# Mutating a minibinder against a MarR family regulator

The target is a MarR family transcriptional regulator from Proteiniborus.

Target sequence: MKDEKLKELYPIFLEFVPLFHQKISSFFSNNDDNKYRCNKNQHKAIMVIGNMDKVTPTMLGKYLNLKKGSLTTLIDSLEKSNLLYRNMDLHDRRKTILKLTEEGKDYFHSKNKELENQLKSIFSVLEEEELNKFIDSFNNIVKTLKSV

Starting binder sequence: DDSSSSSSIRSFMRAMVEIMILSALILREMRKDGGKEQAEKLLNMMKSDVDEFIDYFGPLPGGFTSDSLEKLYNQ

Predicted starting complex, target first:
């Protein structure tokens, strides 16, 4: 009996997963990067450095799955474009820390703002009553997760 | 305002990771219940979504990746 009730989640997730995929795919298809003059690897590097603390070249290479030669070329290109700079770690003077310039920070925050605007757009199509129902449903999910 | 936007996006990313974890666990139970082909198709969609999100916005909270999804699913 309880197992049959839990199986009611299956059709819900069968619908949810493709729907979520459609929304995520649409989001990235609608955000053309030509506007910001960064290729894919340059974009990824800026987002890694902006989201993490004390990023070293070794860490960046691992996140981007780049070998040292390609990584060095990428870092040099971003430094030449004034999007990042190298800084020495105060605790280990042989370590290099990668940091965003003000222009690099502007790029990073612009990309985050694009996501925020898309989130606002998604919810802006809901009437107030519909939004309240959505919030109530999400609160119930959270309450359930806390009880288990 | 830029500081407020960054905080909101991090909160959204955390919520997304939690939803992805829950979804992976449900798909795992579907696999065990004879729905393996459907569950794996949906898992691959979710892995692609996580990879695209990381490509666009950088690392997710807790270092969550598409490999994290697959590990949860295969437990």
């Amino acid at each position: 009996m309880k197992d049959e009730k839990l199986k009611e989640l299956y059709p819900i997730f069968l619908e949810f997963v493709p729907l979520f995929h459609q929304k995520i795919s649409s989001f990235f298809s609608n955000n053309d990067d030509n506007k910001y003059r960064c290729n894919k690897n340059q974009h990824k590097a800026i987002m890694v450095i902006g989201n993490m603390d004390k990023v070293t070249p070794t860490m960046l290479g691992k996140y981007l799955n780049l070998k040292k030669g390609s990584l060095t070329t990428l870092i040099d290109s971003l430094e030449k474009s004034n999007l990042l700079y190298r800084n020495m770690d105060l605790h280990d003077r042989r370590k290099t820390i990668l940091k965003l310039t003000e222009e690099g920070k502007d790029y990073f925050h612009s990309k985050n703002k694009e996501l925020e605007n898309q989130l606002k757009s998604i919810f802006s199509v809901l009437e107030e009553e519909e939004l309240n129902k959505f919030i109530d449903s999400f609160n119930n999910i959270v309450k359930t997760l806390k009880s288990v | 305002d830029d500081s407020s936007s960054s905080s909101s996006i991090r909160s959204f990313m955390r919520a997304m990771v939690e939803i992805m974890i829950l979804s992976a666990l449900i798909l795992r139970e579907m696999r065990k219940d004879g729905g393996k082909e459907q569950a794996e198709k949906l898992l691959n969609m979710m892995k692609s979504d996580v990879d695209e999100f990381i490509d666009y916005f950088g690392p997710l909270p807790g270092g969550f990746t598409s490999d994290s999804l697959e590990k949860l699913y295969n437990q």

Every structure described here, and every gain, loss or lack of change in binding, is computed rather than measured.

## The face of helix 2

The first variant, Leu42Tyr/Asp49Ser, has weaker predicted binding than the starting design. Both positions lie on the binder's second helix. Tyr42 meets the same target residues as the leucine (Leu14, Val17 and Pro18), but brings a larger, partly polar side chain to that nonpolar patch. Ser49 keeps a hydrogen bond to target His21 while its packing shifts to Phe20 and Ile24, and binder Tyr56 stops packing against target His43. Either the added bulk or the lost carboxylate could be responsible. The starting sequence remains the working design.

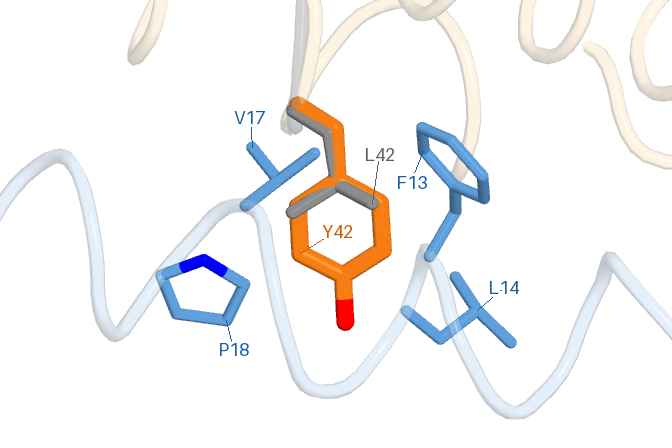
Leu42Tyr beside target Phe13, Leu14, Val17 and Pro18, with the old side chain in gray, the new one in orange and target residues in blue. In every panel, a dashed line is a polar contact in that particular model; the description keeps to bonds found in a majority of the models.

Phe53Leu, farther along helix 2, is predicted to be neutral. Leucine rests against target Phe28 as the phenylalanine does, which suggests that this contact does not require an aromatic ring. New contacts from binder Ser8 to target Glu116 and from binder Glu18 to target Leu145 bring no net gain, and Phe53 stays.

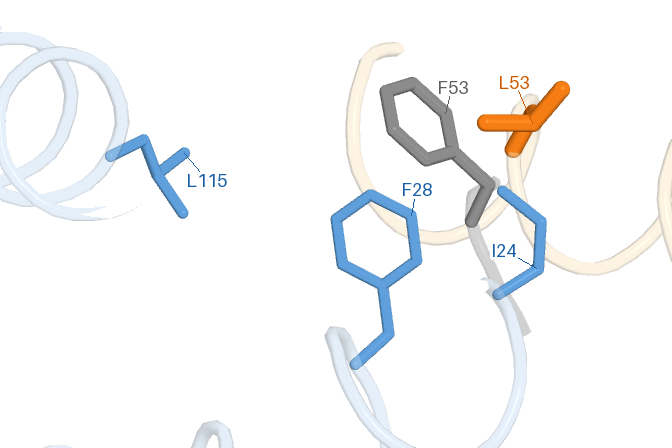
Phe53Leu with target Ile24, Phe28 and Leu115.

## Around target Phe13 and Phe28

With Leu22Lys, on helix 1, predicted binding is much weaker. Leu22 lies against the ring of target Phe13, whereas the lysine variant cannot be placed reliably on the target, so there are no new contacts to interpret. A likely cause is the cost of stripping water from a charged amine at a hydrophobic contact.

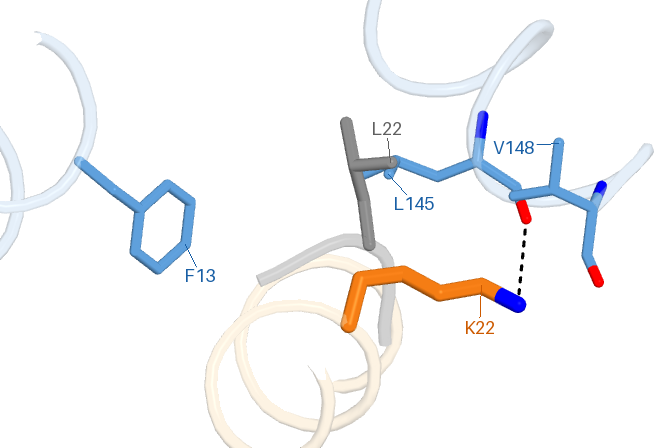
Leu22Lys with target Phe13, Leu145 and Val148.

Ile26Arg, one turn along, is predicted to be strongly deleterious. The isoleucine covers target Leu9 and Phe13, and with arginine the modelled complex is again too uncertain to read. This surface probably has little tolerance for a long, charged side chain. Neither charged variant is kept.

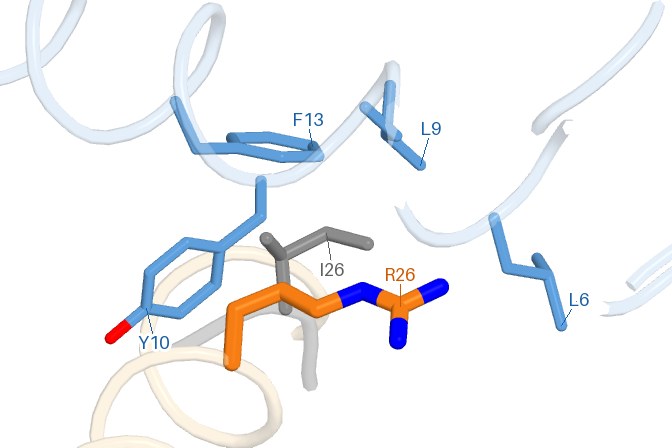
Ile26Arg with target Leu6, Leu9, Tyr10 and Phe13.

Ile26Val/Glu52Leu gives stronger predicted binding and becomes the working design. Valine is a carbon smaller than isoleucine but still reaches target Leu9 and Phe13. On helix 2, Leu52 keeps the glutamate's contact with target Phe28 and adds Ile24. Replacing a charge with hydrocarbon beside those nonpolar residues is a plausible source of the gain, although neither mutation is tested alone. Binder Tyr56 loses its packing against target His43 here too, so that loss need not weaken a design overall.

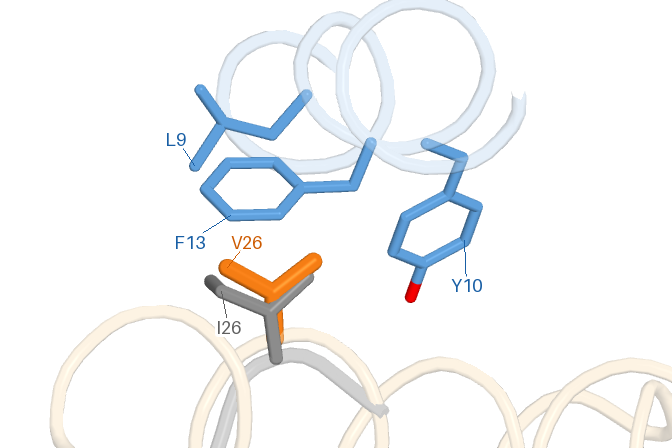
Ile26Val with target Leu9, Tyr10 and Phe13.

## The loop after helix 2

Pro59Val is predicted to be strongly beneficial, and it joins Val26 and Leu52 in the working design. The proline touches target Val48, Met52 and Tyr63, while valine retains only Met52 and Tyr63, so local contacts do not explain the gain. Elsewhere, binder Ser6 gains a hydrogen bond to target His109, binder Asp49 gains one to target Ser25, and binder Phe12 reaches target Phe28. Binder Asp55 no longer packs against target Lys44 but keeps its salt bridge to it. Proline restricts the backbone, and removing it may let both helices settle more favorably.

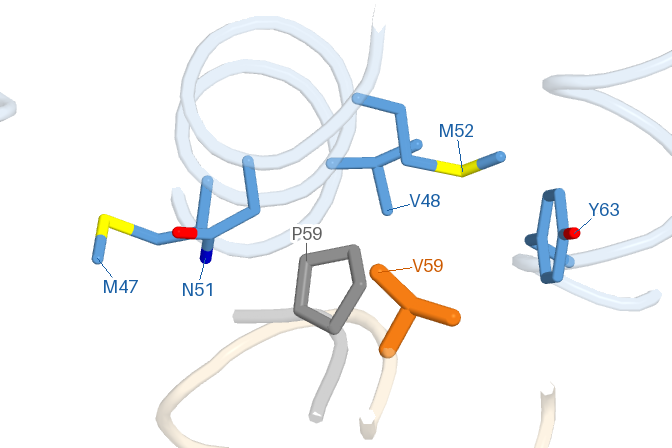
Pro59Val among target Met47, Val48, Asn51, Met52 and Tyr63.

## Helix 2 and the amino terminus

For Leu42Phe/Ser48Gln, predicted binding is much weaker than for the updated working design. Phe42 occupies the leucine's patch on target Leu14, Val17 and Pro18, and Gln48 leans on target His21, which the serine only grazes. The interface also rearranges. Binder Asp49 gains packing against target Phe20 and Ile24 but loses its hydrogen bond to Ser25, while binder Phe12 and Leu52 lose target Phe28 and Ser25, respectively. Both variants with a ring at position 42 fare poorly, which hints at crowding, but each carries another mutation that could be to blame. The pair is dropped.

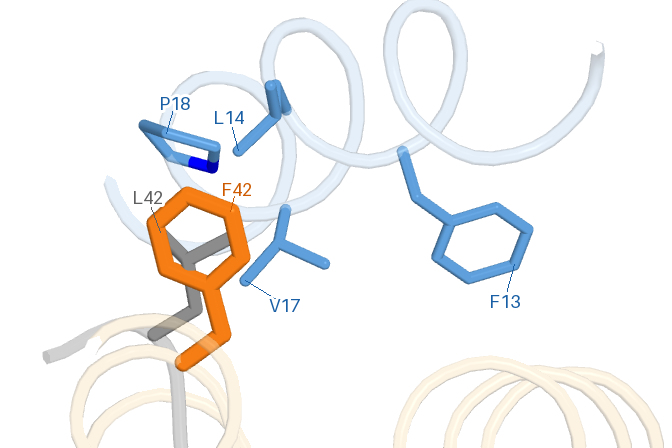
Leu42Phe with target Phe13, Leu14, Val17 and Pro18.

Asp1Met/Ser3Thr leaves predicted binding about the same and is not retained. These positions at the binder's amino terminus make no persistent contact with the target before or after mutation, so the change in chemistry probably has little to act on. Binder Tyr56 picks up packing against target Lys111, without evident benefit.

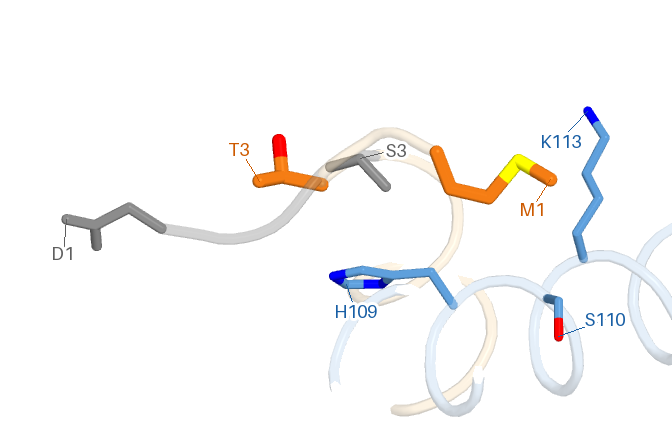
Asp1Met/Ser3Thr, with the old binder superimposed on the new pose, and target His109, Ser110 and Lys113.

Met45Tyr, back on helix 2, is predicted to be neutral. Tyrosine covers the same target residues as methionine: Val17, Pro18 and His21. Binder Phe12 gains target Leu115, while binder Asp49 loses its hydrogen bond to target Ser25 and binder Leu52 loses target Phe28. Position 45 seems to have room for a ring without profiting from it, and the methionine stays.

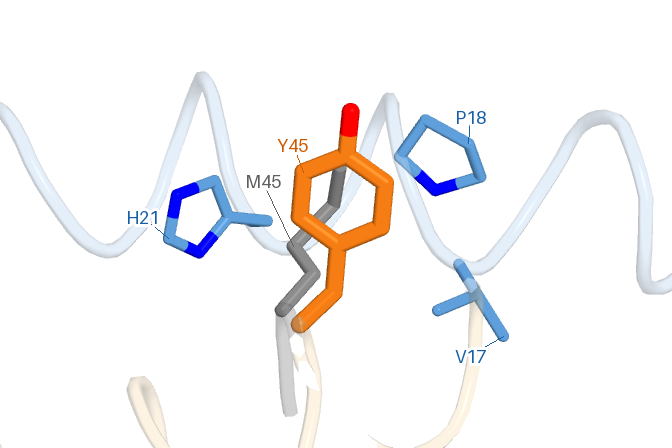
Met45Tyr with target Val17, Pro18 and His21.

Asp55His makes predicted binding much weaker. Near the end of helix 2, the aspartate forms salt bridges with target Lys40 and Lys44. Histidine touches target Lys40 and His43, but it is mostly uncharged and cannot replace those ion pairs. Hydrogen bonds also disappear between binder Asp49 and target Ser25, and between binder Tyr56 and the backbone of target Lys111. Since this is a single mutation, it is good evidence that the lysine patch favors a negative partner. Asp55 is retained.

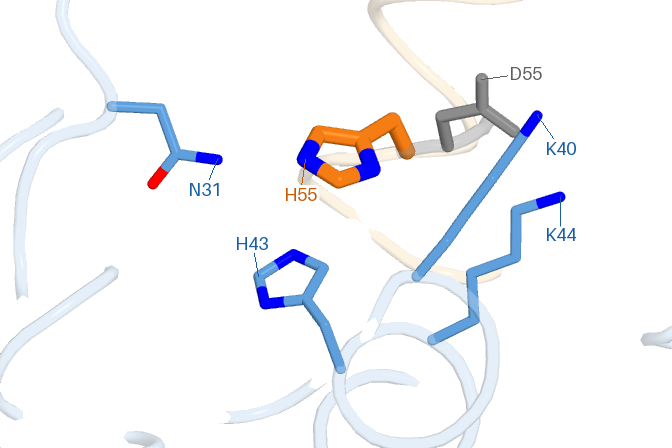
Asp55His with target Asn31, Lys40, His43 and Lys44.

## Along helix 1

Glu18Ala/Ile19Val has essentially no effect on predicted binding. Neither glutamate nor alanine at position 18 engages the target consistently. Ile19 spans target Phe16 and Phe138, and the shorter valine reaches only Phe16. Meanwhile, binder Asp55 gains a backbone hydrogen bond to target His43, and binder Tyr56 packs against target Lys111. The Phe138 contact is thus either minor or offset by these changes. The working design keeps Glu18 and Ile19.

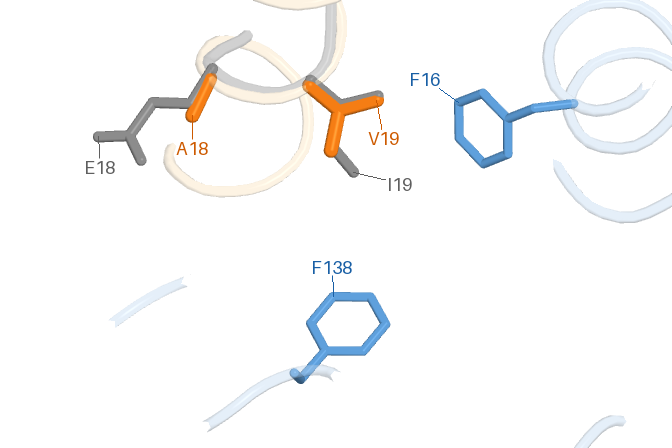
Glu18Ala/Ile19Val with target Phe16 and Phe138.

Glu18Ala on its own is also predicted to be neutral and is not adopted. The alanine just brushes target Leu145, binder Phe12 gains target Leu115, and binder Met45 loses target His21. Together with the previous variant, this suggests that the glutamate is dispensable and that valine at position 19 is tolerated.

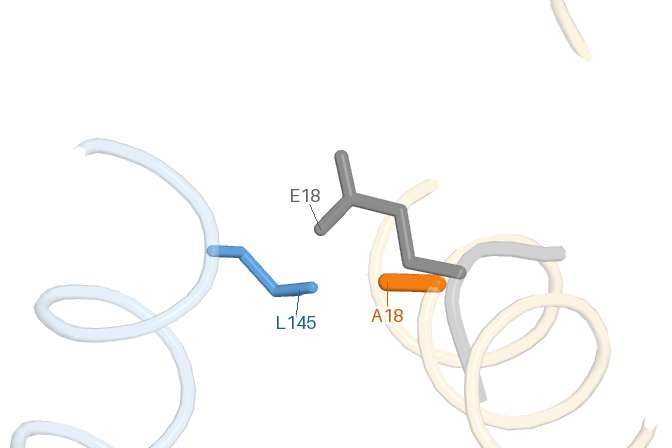
Glu18Ala near target Leu145.

With Ser6Asp, near the start of helix 1, predicted binding is about unchanged. Serine hydrogen-bonds to target His109. Aspartate keeps that bond, adds one to target Asn112, and packs against Phe108 and His109. The extra polar contact may only repay the cost of taking a carboxylate out of water, so Ser6 remains.

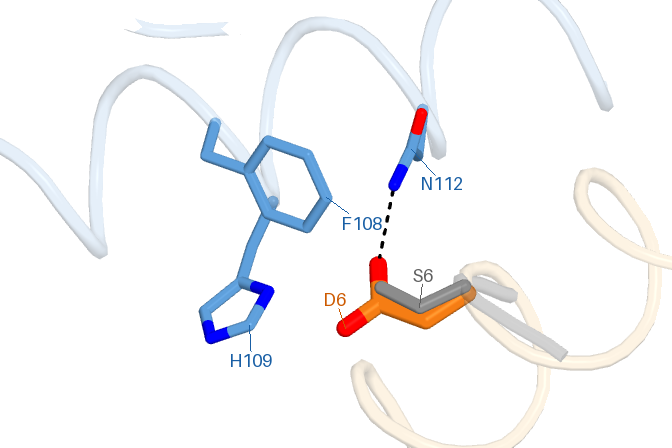
Ser6Asp with target Phe108, His109 and Asn112.

## Around target Val17 and His21

Ser6Asp/Leu42Ala is predicted to be neutral, leaving the working design as it is. Asp6 repeats the contacts it makes alone. Ala42 holds on to target Val17 but gives up Leu14 and Pro18, while binder Val26 gains target Tyr10 and binder Leu52 loses target Phe28. Because Ser6Asp is neutral by itself, trimming Leu42 appears to cost little. This position may accept a smaller side chain more readily than a larger one.

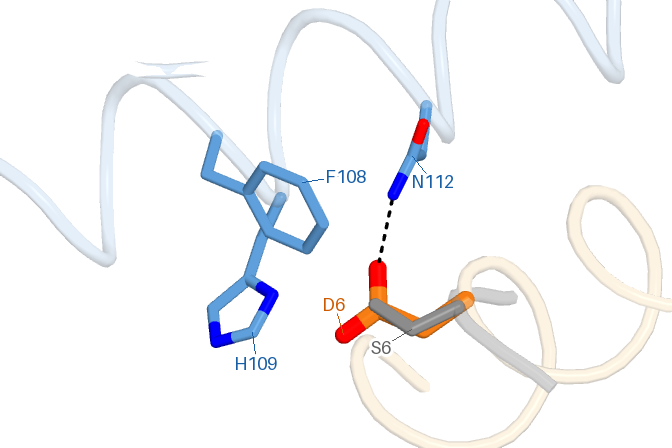
Ser6Asp in the double variant, with target Phe108, His109 and Asn112.

Met46Gln, on helix 2, is predicted to be strongly deleterious and is discarded. Both side chains contact target Val17, and the only contact lost is the distant hydrogen bond from binder Ser6 to target His109. The contacts alone hardly explain so large an effect. Glutamine is close to methionine in size but ends in a polar amide, and the likely problem is that a valine side chain offers it no hydrogen-bonding partner.

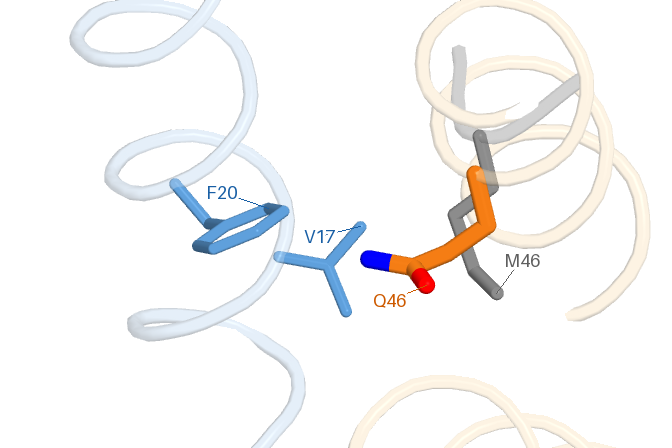
Met46Gln with target Val17 and Phe20.

Asp49Pro/Gly58Pro gives much weaker predicted binding and is not carried forward. Pro49 lies against target Phe20, His21 and Ile24, but lacks the aspartate's hydrogen bonds to His21 and Ser25. In the loop, Pro58 presses on target Lys44, Met47 and Val48, which glycine scarcely reaches. Farther away, binder Phe12 trades target Phe28 for Phe27 and Leu115, and binder Ser6 and Glu29 lose their hydrogen bonds to target His109 and Tyr10, respectively. Proline could distort helix 2 at position 49 or forbid a loop conformation available to Gly58, and this variant cannot separate those effects.

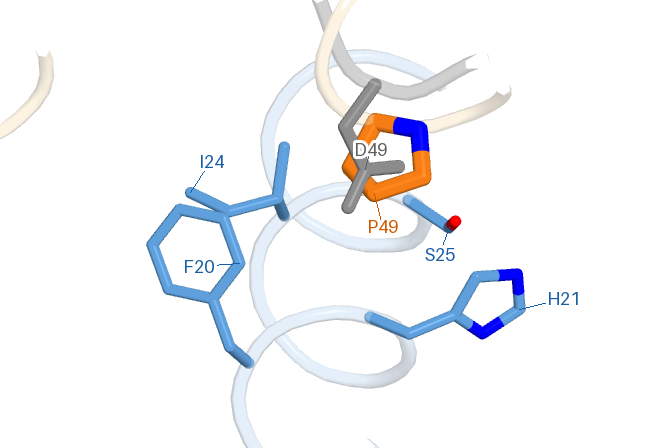
Asp49Pro with target Phe20, His21, Ile24 and Ser25.

## The whole interface

The best design is Ile26Val/Glu52Leu/Pro59Val, with much stronger predicted binding than the start and a confidently modelled interface.

Final binder sequence: DDSSSSSSIRSFMRAMVEIMILSALVLREMRKDGGKEQAEKLLNMMKSDVDLFIDYFGVLPGGFTSDSLEKLYNQ

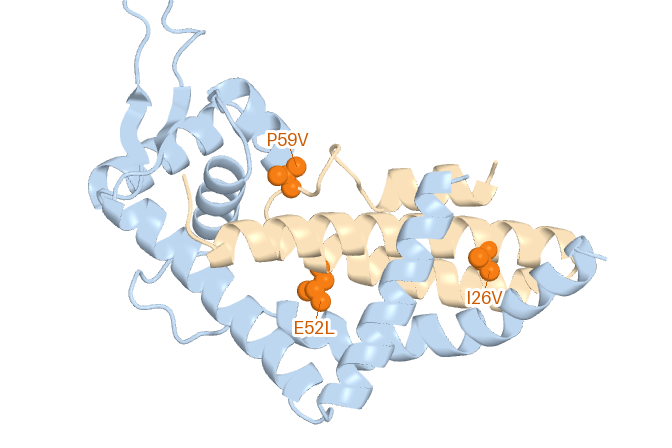
The final complex, with the target in pale blue, the binder in pale orange and the side chains that differ from the start as orange spheres.

The predictions favor a binder with a broad nonpolar face on two helices. On helix 1, Leu22 and a valine or isoleucine at position 26 cover target Phe13, while Phe12, Met16 and Met20, which are never mutated here, extend the modelled packing. On helix 2, methionine is preferred over glutamine at position 46, against target Val17, and either phenylalanine or leucine serves at position 53, against target Phe28. Leu52 is favored nearby, at least in combination with Val26. The clearest polar preference is for Asp55 opposite target Lys40 and Lys44. Asp49 also seems worth keeping near target His21 and Ser25, though it is only changed in paired mutations. In the loop, valine is strongly favored over proline at position 59.

The predictions disfavor long, positively charged side chains at binder positions 22 and 26, a polar amide at 46 and loss of the acid at 55. With less certainty, they also argue against aromatic rings at 42 and prolines at 49 and 58. The changes tried at positions 1, 3, 6, 18, 19 and 45 make little predicted difference, even where they add contacts.